# Fitting a minibinder to a loop-rich site on a VRR-NUC domain

A surface made largely of loops poses a mixed chemical problem. Rings and aliphatic side chains offer nonpolar contact, but they lie among charges, amides and exposed backbone that need either water or a new partner. Here a helical, 92-residue minibinder meets such a surface on a VRR-NUC domain-containing protein from Cytophagales. All structures and binding effects described are computed predictions, not measurements.

Target sequence: MNALQHLNALADQRKAERSPNFPAKLIPKSKYNDRDANGLTTAIIACIELHGGYAVRINTQGQYNEKLGRWTKSQTRKGTADVHAVLNGQHLSIEVKVSKDRLSDDQRKTAYLVEKAGGRYYVARDFEAFWQWFTAQFLIKSSAYSSCA

Starting binder: QLTPEQIFELTADEAKEMFRQVVKYYKENPPPPFDEDEFFDVVMDYVREVVRELADEDGADELLRRFEALFAEFRKELSKVENFDELLELFQ

Here is the predicted structure of the unmutated complex.
């Protein structure tokens, strides 16, 4: 199974476990995809949440300050990643780049500052690569322990 | 590209069909213990998946609020139904 198939299977198992009295064959199957930025972001958030994390899309819009009569920057810093998450106490900042665009200078600075502060910064271009990185960070110890059992 | 109203109608039609299939299933099979909250959670989760696939983030939030209000109102009507035949008639 590829990474999206694993995600769909996990999501479907969780749907059935959460709804034991609902007819299992009538529960709609998950269809996560990474064809565009929205699909990849949705899949990443689902993956983190299914593993017990908290994840949110980040709005980078500025705000107009009527008292000052001018535009002020949003509360998000320049270069803030598209997804912020916490999993097992670990901060994750995930920039979604389905195109081959390079990180901006602000994004590169943010990546450095997040890592320096003890967080993890990742650039996700597709779900397969994200899944490989994610499992290496959070599931390898669990996999080794499980195989010993 | 679908309009917000087209997304609402498509998603609403799919939710209705899910509901009809579940009612038909229980009419033909001994039911497990019924949990109304669980039932609507499954349907609403599906609605979220479809809406988030088809709409942008701001449009999705508005559509989901519409569905939450719709389901709350439907649950009030559902409380007045006493049998499966009456329930099926609500969807005719």
């Amino acid at each position: 199974m590829n990474a999206l198939q694993h995600l769909n299977a996990l999501a479907d198992q969780r749907k059935a476990e959460r709804s034991p009295n609902f007819p299992a064959k009538l529960i709609p199957k998950s269809k996560y995809n990474d064809r565009d930025a929205n699909g990849l972001t949705t899949a990443i958030i689902a993956c983190i949440e299914l593993h017990g994390g908290y994840a949110v899309r980040i709005n980078t819009q500025g705000q107009y300050n009527e008292k000052l009569g001018r535009w002020t920057k949003s509360q998000t810093r320049k270069g803030t990643a598209d997804v912020h998450a916490v999993l097992n106490g670990q901060h994750l900042s995930i920039e979604v780049k389905v195109s081959k665009d390079r990180l901006s200078d602000d994004q590169r600075k943010t990546a450095y500052l997040v890592e320096k502060a003890g967080g993890r910064y990742y650039v996700a271009r597709d779900f397969e690569a994200f899944w490989q990185w994610f499992t290496a960070q959070f599931l390898i110890k669990s996999s080794a322990y499980s195989s010993c059992a | 590209q679908l309009t917000p109203e087209q997304i609402f109608e498509l998603t609403a039609d799919e939710a209705k069909e899910m509901f009809r299939q579940v009612v038909k299933y229980y009419k033909e099979n001994p039911p497990p213990p019924f949990d109304e909250d669980e039932f609507f959670d499954v349907v609403m989760d599906y609605v979220r998946e479809v809406v988030r696939e088809l709409a942008d983030e701001d449009g999705a939030d508005e559509l989901l609020r519409r569905f939450e209000a719709l389901f709350a109102e439907f649950r009030k009507e559902l409380s007045k139904v006493e049998n499966f035949d009456e329930l099926l008639e609500l969807f005719q």

Each mutant is made from the best design so far and compared with it. Mutated positions always belong to the binder.

## V22I and A60H

The first mutant changes V to I at position 22 and A to H at position 60. V22, in helix 1, lies against target F22 and L26, while A60, in helix 3, has no lasting target contact.

Predicted affinity is higher, and both mutations are kept. I22 touches only target F22, and H60 finds no regular partner. Binder V42 now reaches target I27 and binder R52 reaches target T42, although some other contacts lapse. The larger isoleucine may reseat the helices, but neither mutation can be credited alone.

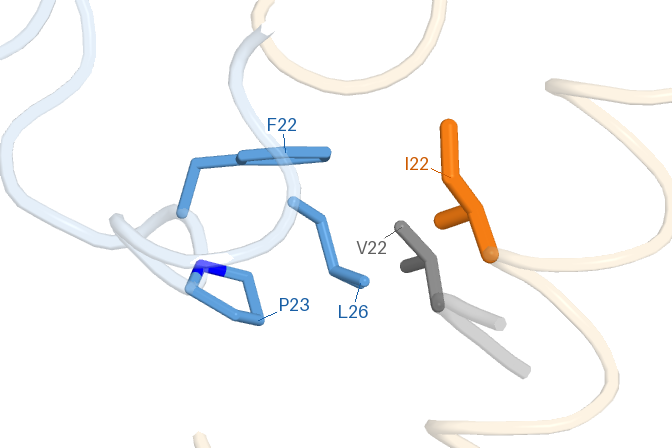
V22I beside target F22, P23 and L26, with the old side chain gray, the new one orange and target residues blue. Here and below, any dashes link polar atoms that lie close in one sampled model; the text follows the consensus of the predictions, so the two can differ.

## V42L and D58E

Next come V to L at position 42 and D to E at position 58. V42, in helix 2, rests on target F22 and I27; D58, in helix 3, only grazes target Q63.

The mutant ranks far lower, and no reliable bound arrangement emerges. Leucine may be too long for the space valine fills, though D58E could contribute.

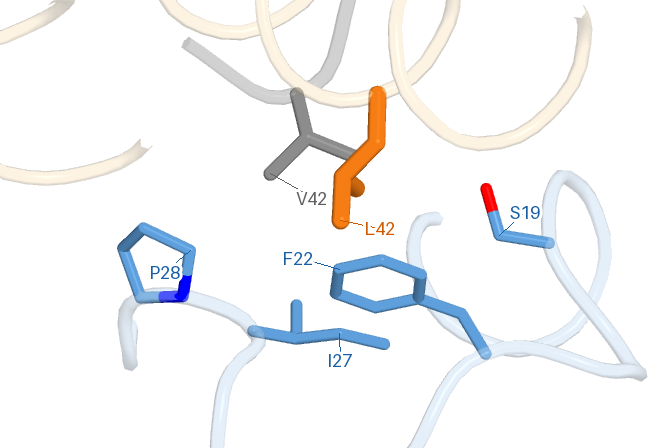
V42L with target S19, F22, I27 and P28.

## M18Q and K76A

This mutant changes M to Q at position 18 and K to A at position 76. M18, in helix 1, touches target P28, whereas K76, in helix 3, has no persistent partner on the target.

The predicted effect is positive, so both carry forward. Q18 still meets target P28, and A76 stays out of the interface. Binder D45 gains contact with target K15, and binder E49 hydrogen-bonds to target S30. Glutamine may suit a partly exposed edge, covering the proline while its amide stays hydrated, but its share of the gain is unknown.

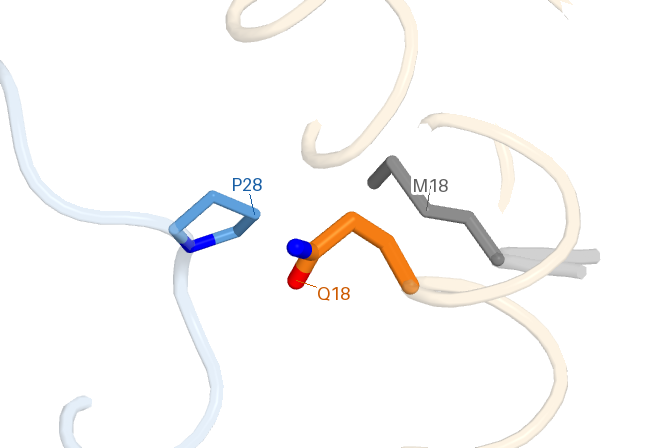
M18Q next to target P28.

## L54E and L87M

The mutations are L to E at position 54, in helix 2, and L to M at position 87, in helix 4. Neither leucine steadily touches the target.

Predicted affinity is far lower. The new side chains also lack target contacts, yet binder Q18 leaves target P28 and binder E49 loses its hydrogen bond to target S30. An indirect change in the binder's own packing is possible.

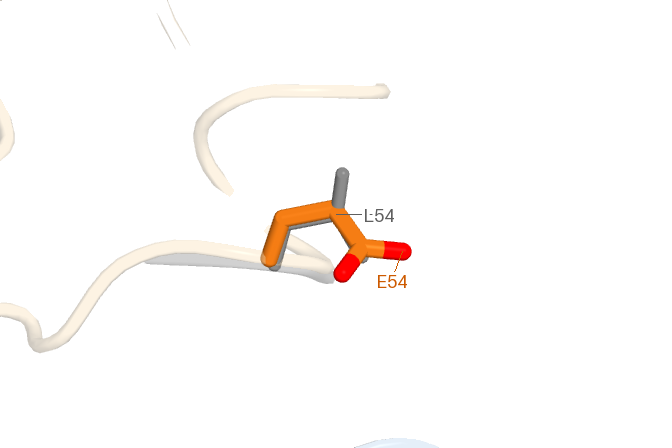
L54E, with no target residue near enough to be drawn.

## R52L, E53N and L54E

Three neighbors at the end of helix 2 change: R to L at position 52, E to N at position 53 and L to E at position 54. R52 touches target T42 and forms a salt bridge with target E49. E53 hydrogen-bonds to target N33, and L54 has no regular contact.

This mutant ranks higher and becomes the best design so far. The backbone of binder L52, N53 and A55 now hydrogen-bonds to target N38, and that of L52 also to target T42. Binder E54 forms a salt bridge with target R35, and binder E57 meets target R57.

A helix end has unpaired backbone groups, and the new side chains probably let these settle against the target's amide and hydroxyl. L54E also appears in the previous mutant, without the salt bridge, so its value seems to depend on the accompanying changes.

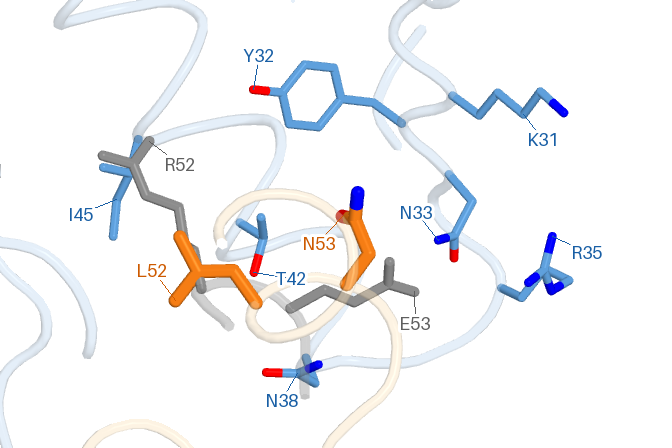
E53N and R52L among target residues including N33, R35, N38 and T42.

## Y25I and L52V

Here the changes are Y to I at position 25 and L to V at position 52. Y25, in helix 1, spans target P23, K25 and L26, while L52 bonds through its backbone to target N38 and T42.

The predicted effect is strongly negative. I25 reaches only target L26. V52 keeps the backbone bonds and touches target T42, but binder H60 loses a hydrogen bond it had been making to target N38. Losing the broad aromatic face is a plausible cause, as is placing a β-branched valine in the helix.

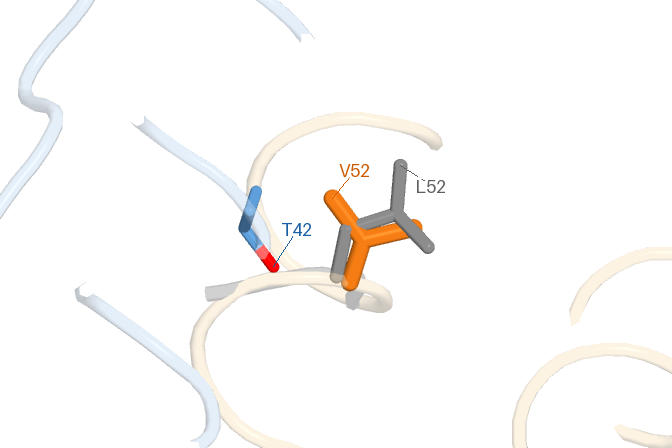
L52V beside target T42.

## E49Q and H60T

This pair is E to Q at position 49 and H to T at position 60. E49, in helix 2, hydrogen-bonds to target S30 and lies against Y32 of the same loop. H60 hydrogen-bonds to target N38.

Predicted affinity is much lower, and the model cannot place the binder with confidence. Glutamine keeps glutamate's shape but lacks its charge, and threonine has less reach than histidine, so two polar contacts may weaken together.

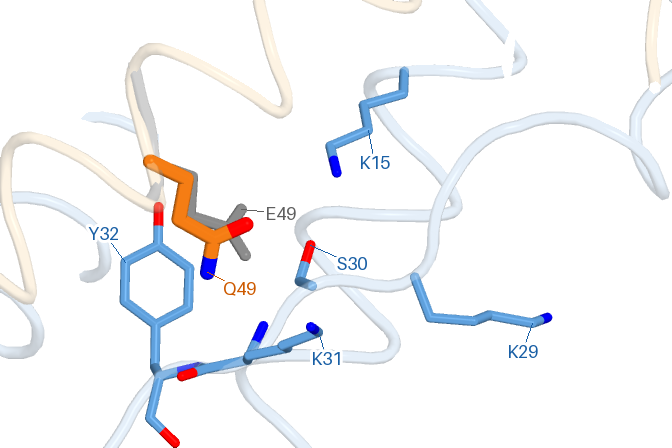
E49Q with target K15 and the loop from K29 to Y32.

## E38Y and N53D

The mutant carries E to Y at position 38 and N to D at position 53. E38, in helix 2, nestles against target S19, N21 and F22 and hydrogen-bonds to the backbone of the last two. N53 bonds through its own backbone to target N38.

It ranks far lower, with no dependable pose. A carboxylate can accept hydrogen bonds from consecutive backbone NH groups, an arrangement tyrosine is unlikely to reproduce. The charge added at position 53 may also interfere.

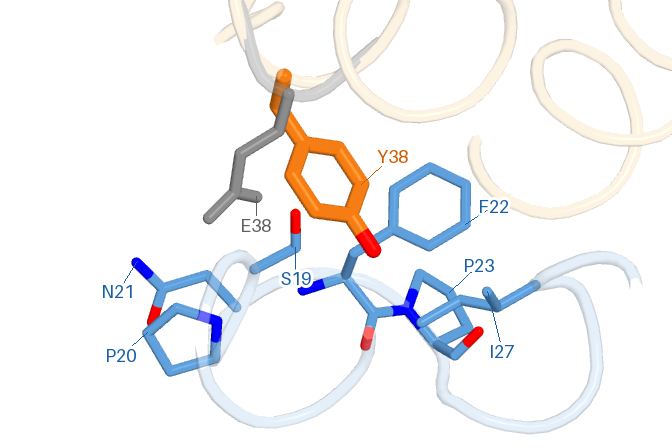
E38Y overlaid on the earlier design's pose, with target S19 to P23 and I27.

## E38F and E49A

Now the mutations are E to F at position 38 and E to A at position 49. These glutamates hydrogen-bond to the target's N21–F22 backbone and to its S30, respectively.

Again the predicted effect is strongly negative, and the binder's placement is uncertain. Neither new side chain can hydrogen-bond, so both ends of this stretch of helix presumably lose their anchors.

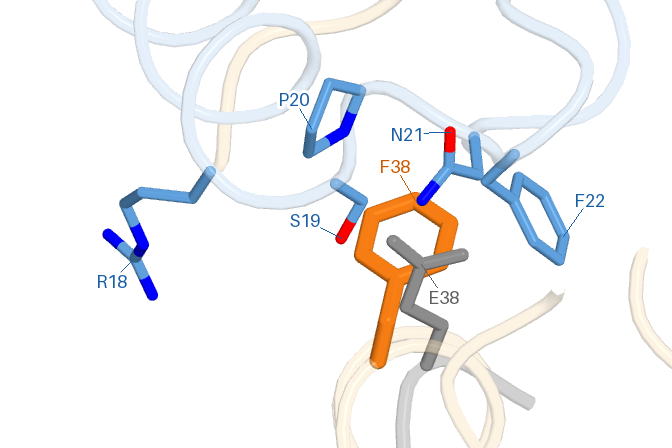
E38F overlaid on the earlier design's pose, with target R18 to F22.

## E49V, L52V and A55M

This mutant combines E to V at position 49, L to V at position 52 and A to M at position 55. E49 meets target S30 and Y32. L52 and A55, the latter in the loop after helix 2, make backbone bonds to target N38, with L52 also bonding to target T42.

Predicted affinity is far lower, and no convincing complex forms. Valine cannot replace the hydrogen bond to serine, and methionine may crowd the turn, though the three effects cannot be separated.

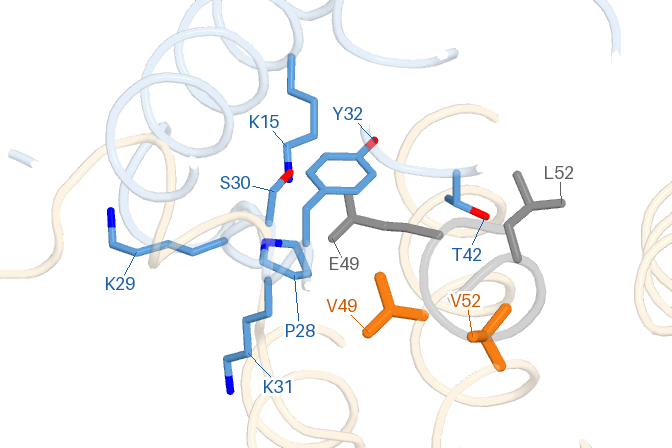
E49V and L52V overlaid on the earlier design's pose, with target K15, P28 to Y32, and T42.

## N53W and A55S

The changes are N to W at position 53 and A to S at position 55. Both original residues hydrogen-bond to target N38 through their backbone.

The mutant ranks much lower and lacks a trustworthy pose. Backbone bonds require a close approach, which the bulky indole may obstruct; serine's role is unresolved.

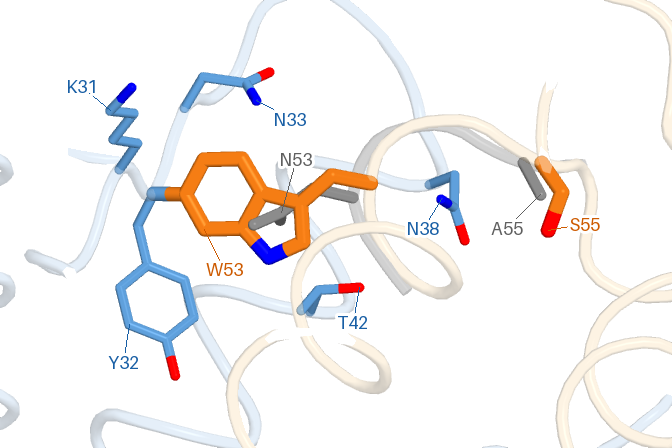
N53W and A55S with target K31, Y32, N33, N38 and T42.

## R20K and P33K

These mutations are R to K at position 20, in helix 1, and P to K at position 33, in a loop. Neither original residue has a steady target contact.

The predicted effect is large and negative. Both lysines remain outside the interface. Binder D41 gains a salt bridge with target R18, but binder E49 loses its bond to target S30, and binder L52 its backbone bonds to target N38 and T42. Removing proline might loosen the loop and shift helix 2, though local contacts do not explain the result.

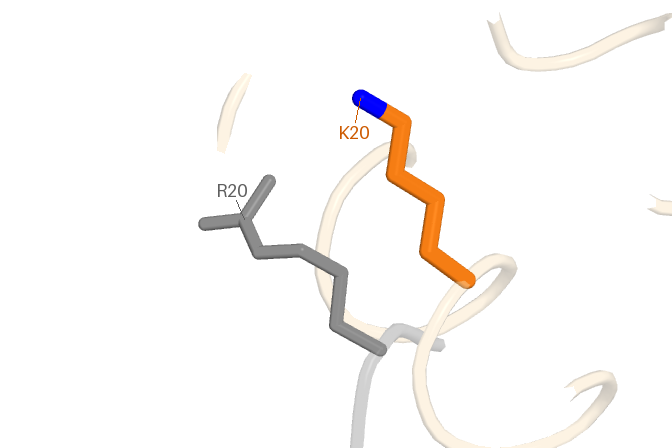
R20K, with no target residue within drawing range.

## R20K, E57G and L88I

This mutant has R to K at position 20, E to G at position 57 and L to I at position 88. Only E57, in helix 3, regularly engages the target, lying against its R57 in a salt bridge.

Predicted affinity is lower. G57 merely brushes target N38 and R57, and the other two positions still lack partners. The lost charge pair is a likely cause, but R20K, shared with the previous mutant, may also carry a cost.

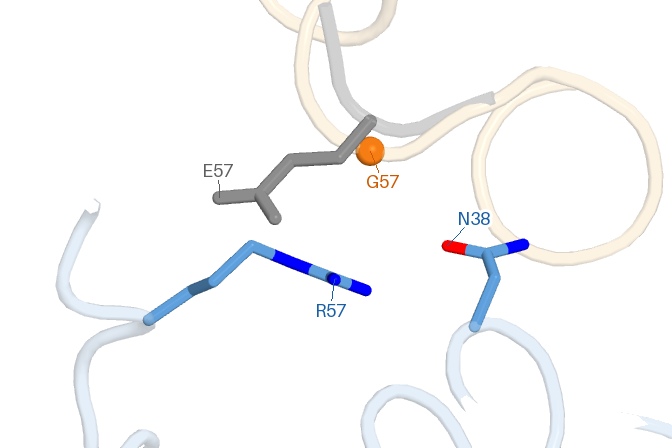
E57G near target N38 and R57.

## Q18F and N53F

Phenylalanine enters twice, as Q to F at position 18 and N to F at position 53. Q18 touches target P28, and N53 makes its backbone bond to target N38.

The mutant ranks far lower. F18 still meets target P28, while F53 keeps the backbone bond and adds contact with target K31, Y32 and T42. However, backbone bonds from binder L52 to target T42 and from binder A55 to target N38 disappear. The ring at position 53 may gain its contacts by displacing the helix end, although F18 could share the blame.

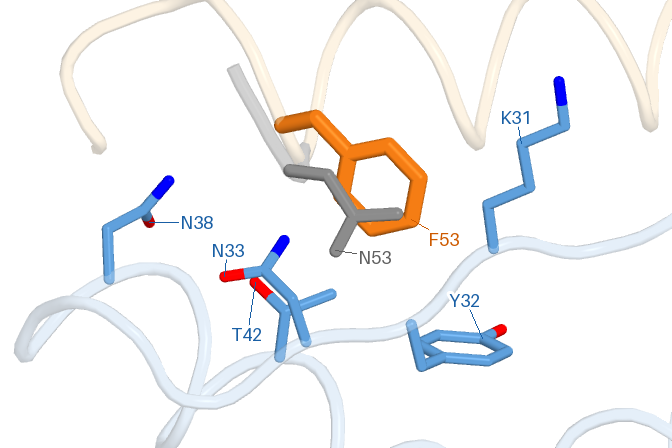
N53F among target K31, Y32, N33, N38 and T42.

## Y26K and E49R

The mutations are Y to K at position 26 and E to R at position 49. Y26, in helix 1, rests on target P23, and E49 engages target S30 and Y32.

Predicted affinity is much lower, with no well-defined pose. Lysine gives up the ring that covers the proline, and arginine reverses the charge near several target lysines, where repulsion is plausible.

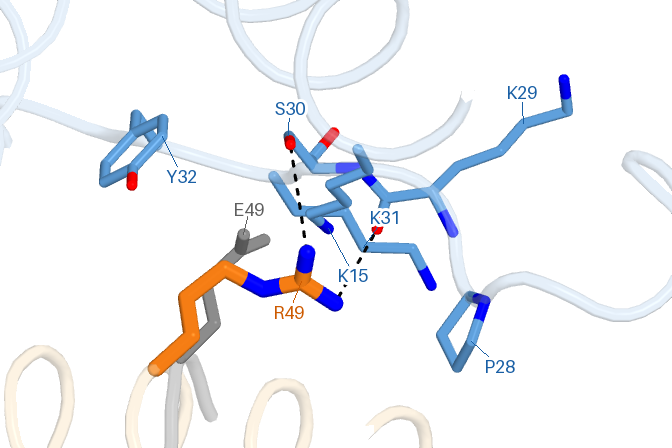
E49R with target K15 and the loop from P28 to Y32.

## What this target asks of a binder

The best design overall is the one produced by R52L, E53N and L54E, which also carries V22I, A60H, M18Q and K76A. It ranks far higher than the starting binder, and its predicted interface is confident.

Final binder: QLTPEQIFELTADEAKEQFRQIVKYYKENPPPPFDEDEFFDVVMDYVREVVLNEADEDGHDELLRRFEALFAEFRAELSKVENFDELLELFQ

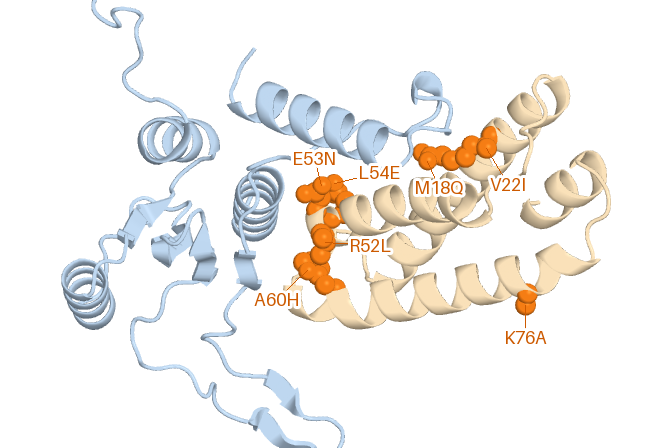
The final complex, with the target pale blue, the binder pale orange and side chains that differ from the start as orange spheres.

Because mutations come in groups, individual preferences remain inferences. Over the target's F22–P28 loop, the predictions favor fitted nonpolar contact: branched side chains at binder I22 and V42, aromatic rings at Y25, Y26 and Y46, and Q18 against target P28.

They also favor acidic side chains around this patch. Binder E38 bonds to the target's N21–F22 backbone and binder E49 to its S30, while binder D45, E54 and E57 pair with target R18, R35 and R57, respectively. At the end of helix 2, binder L52, a compact neutral N53 and a small A55 present their backbone to target N38, which also bonds to binder H60.

The predictions argue against replacing binder E38 or E49, enlarging V42, shrinking Y25, or putting a ring or an acid at position 53. They also counsel caution away from the interface, where mutations can disturb hydrogen bonds that they never touch directly.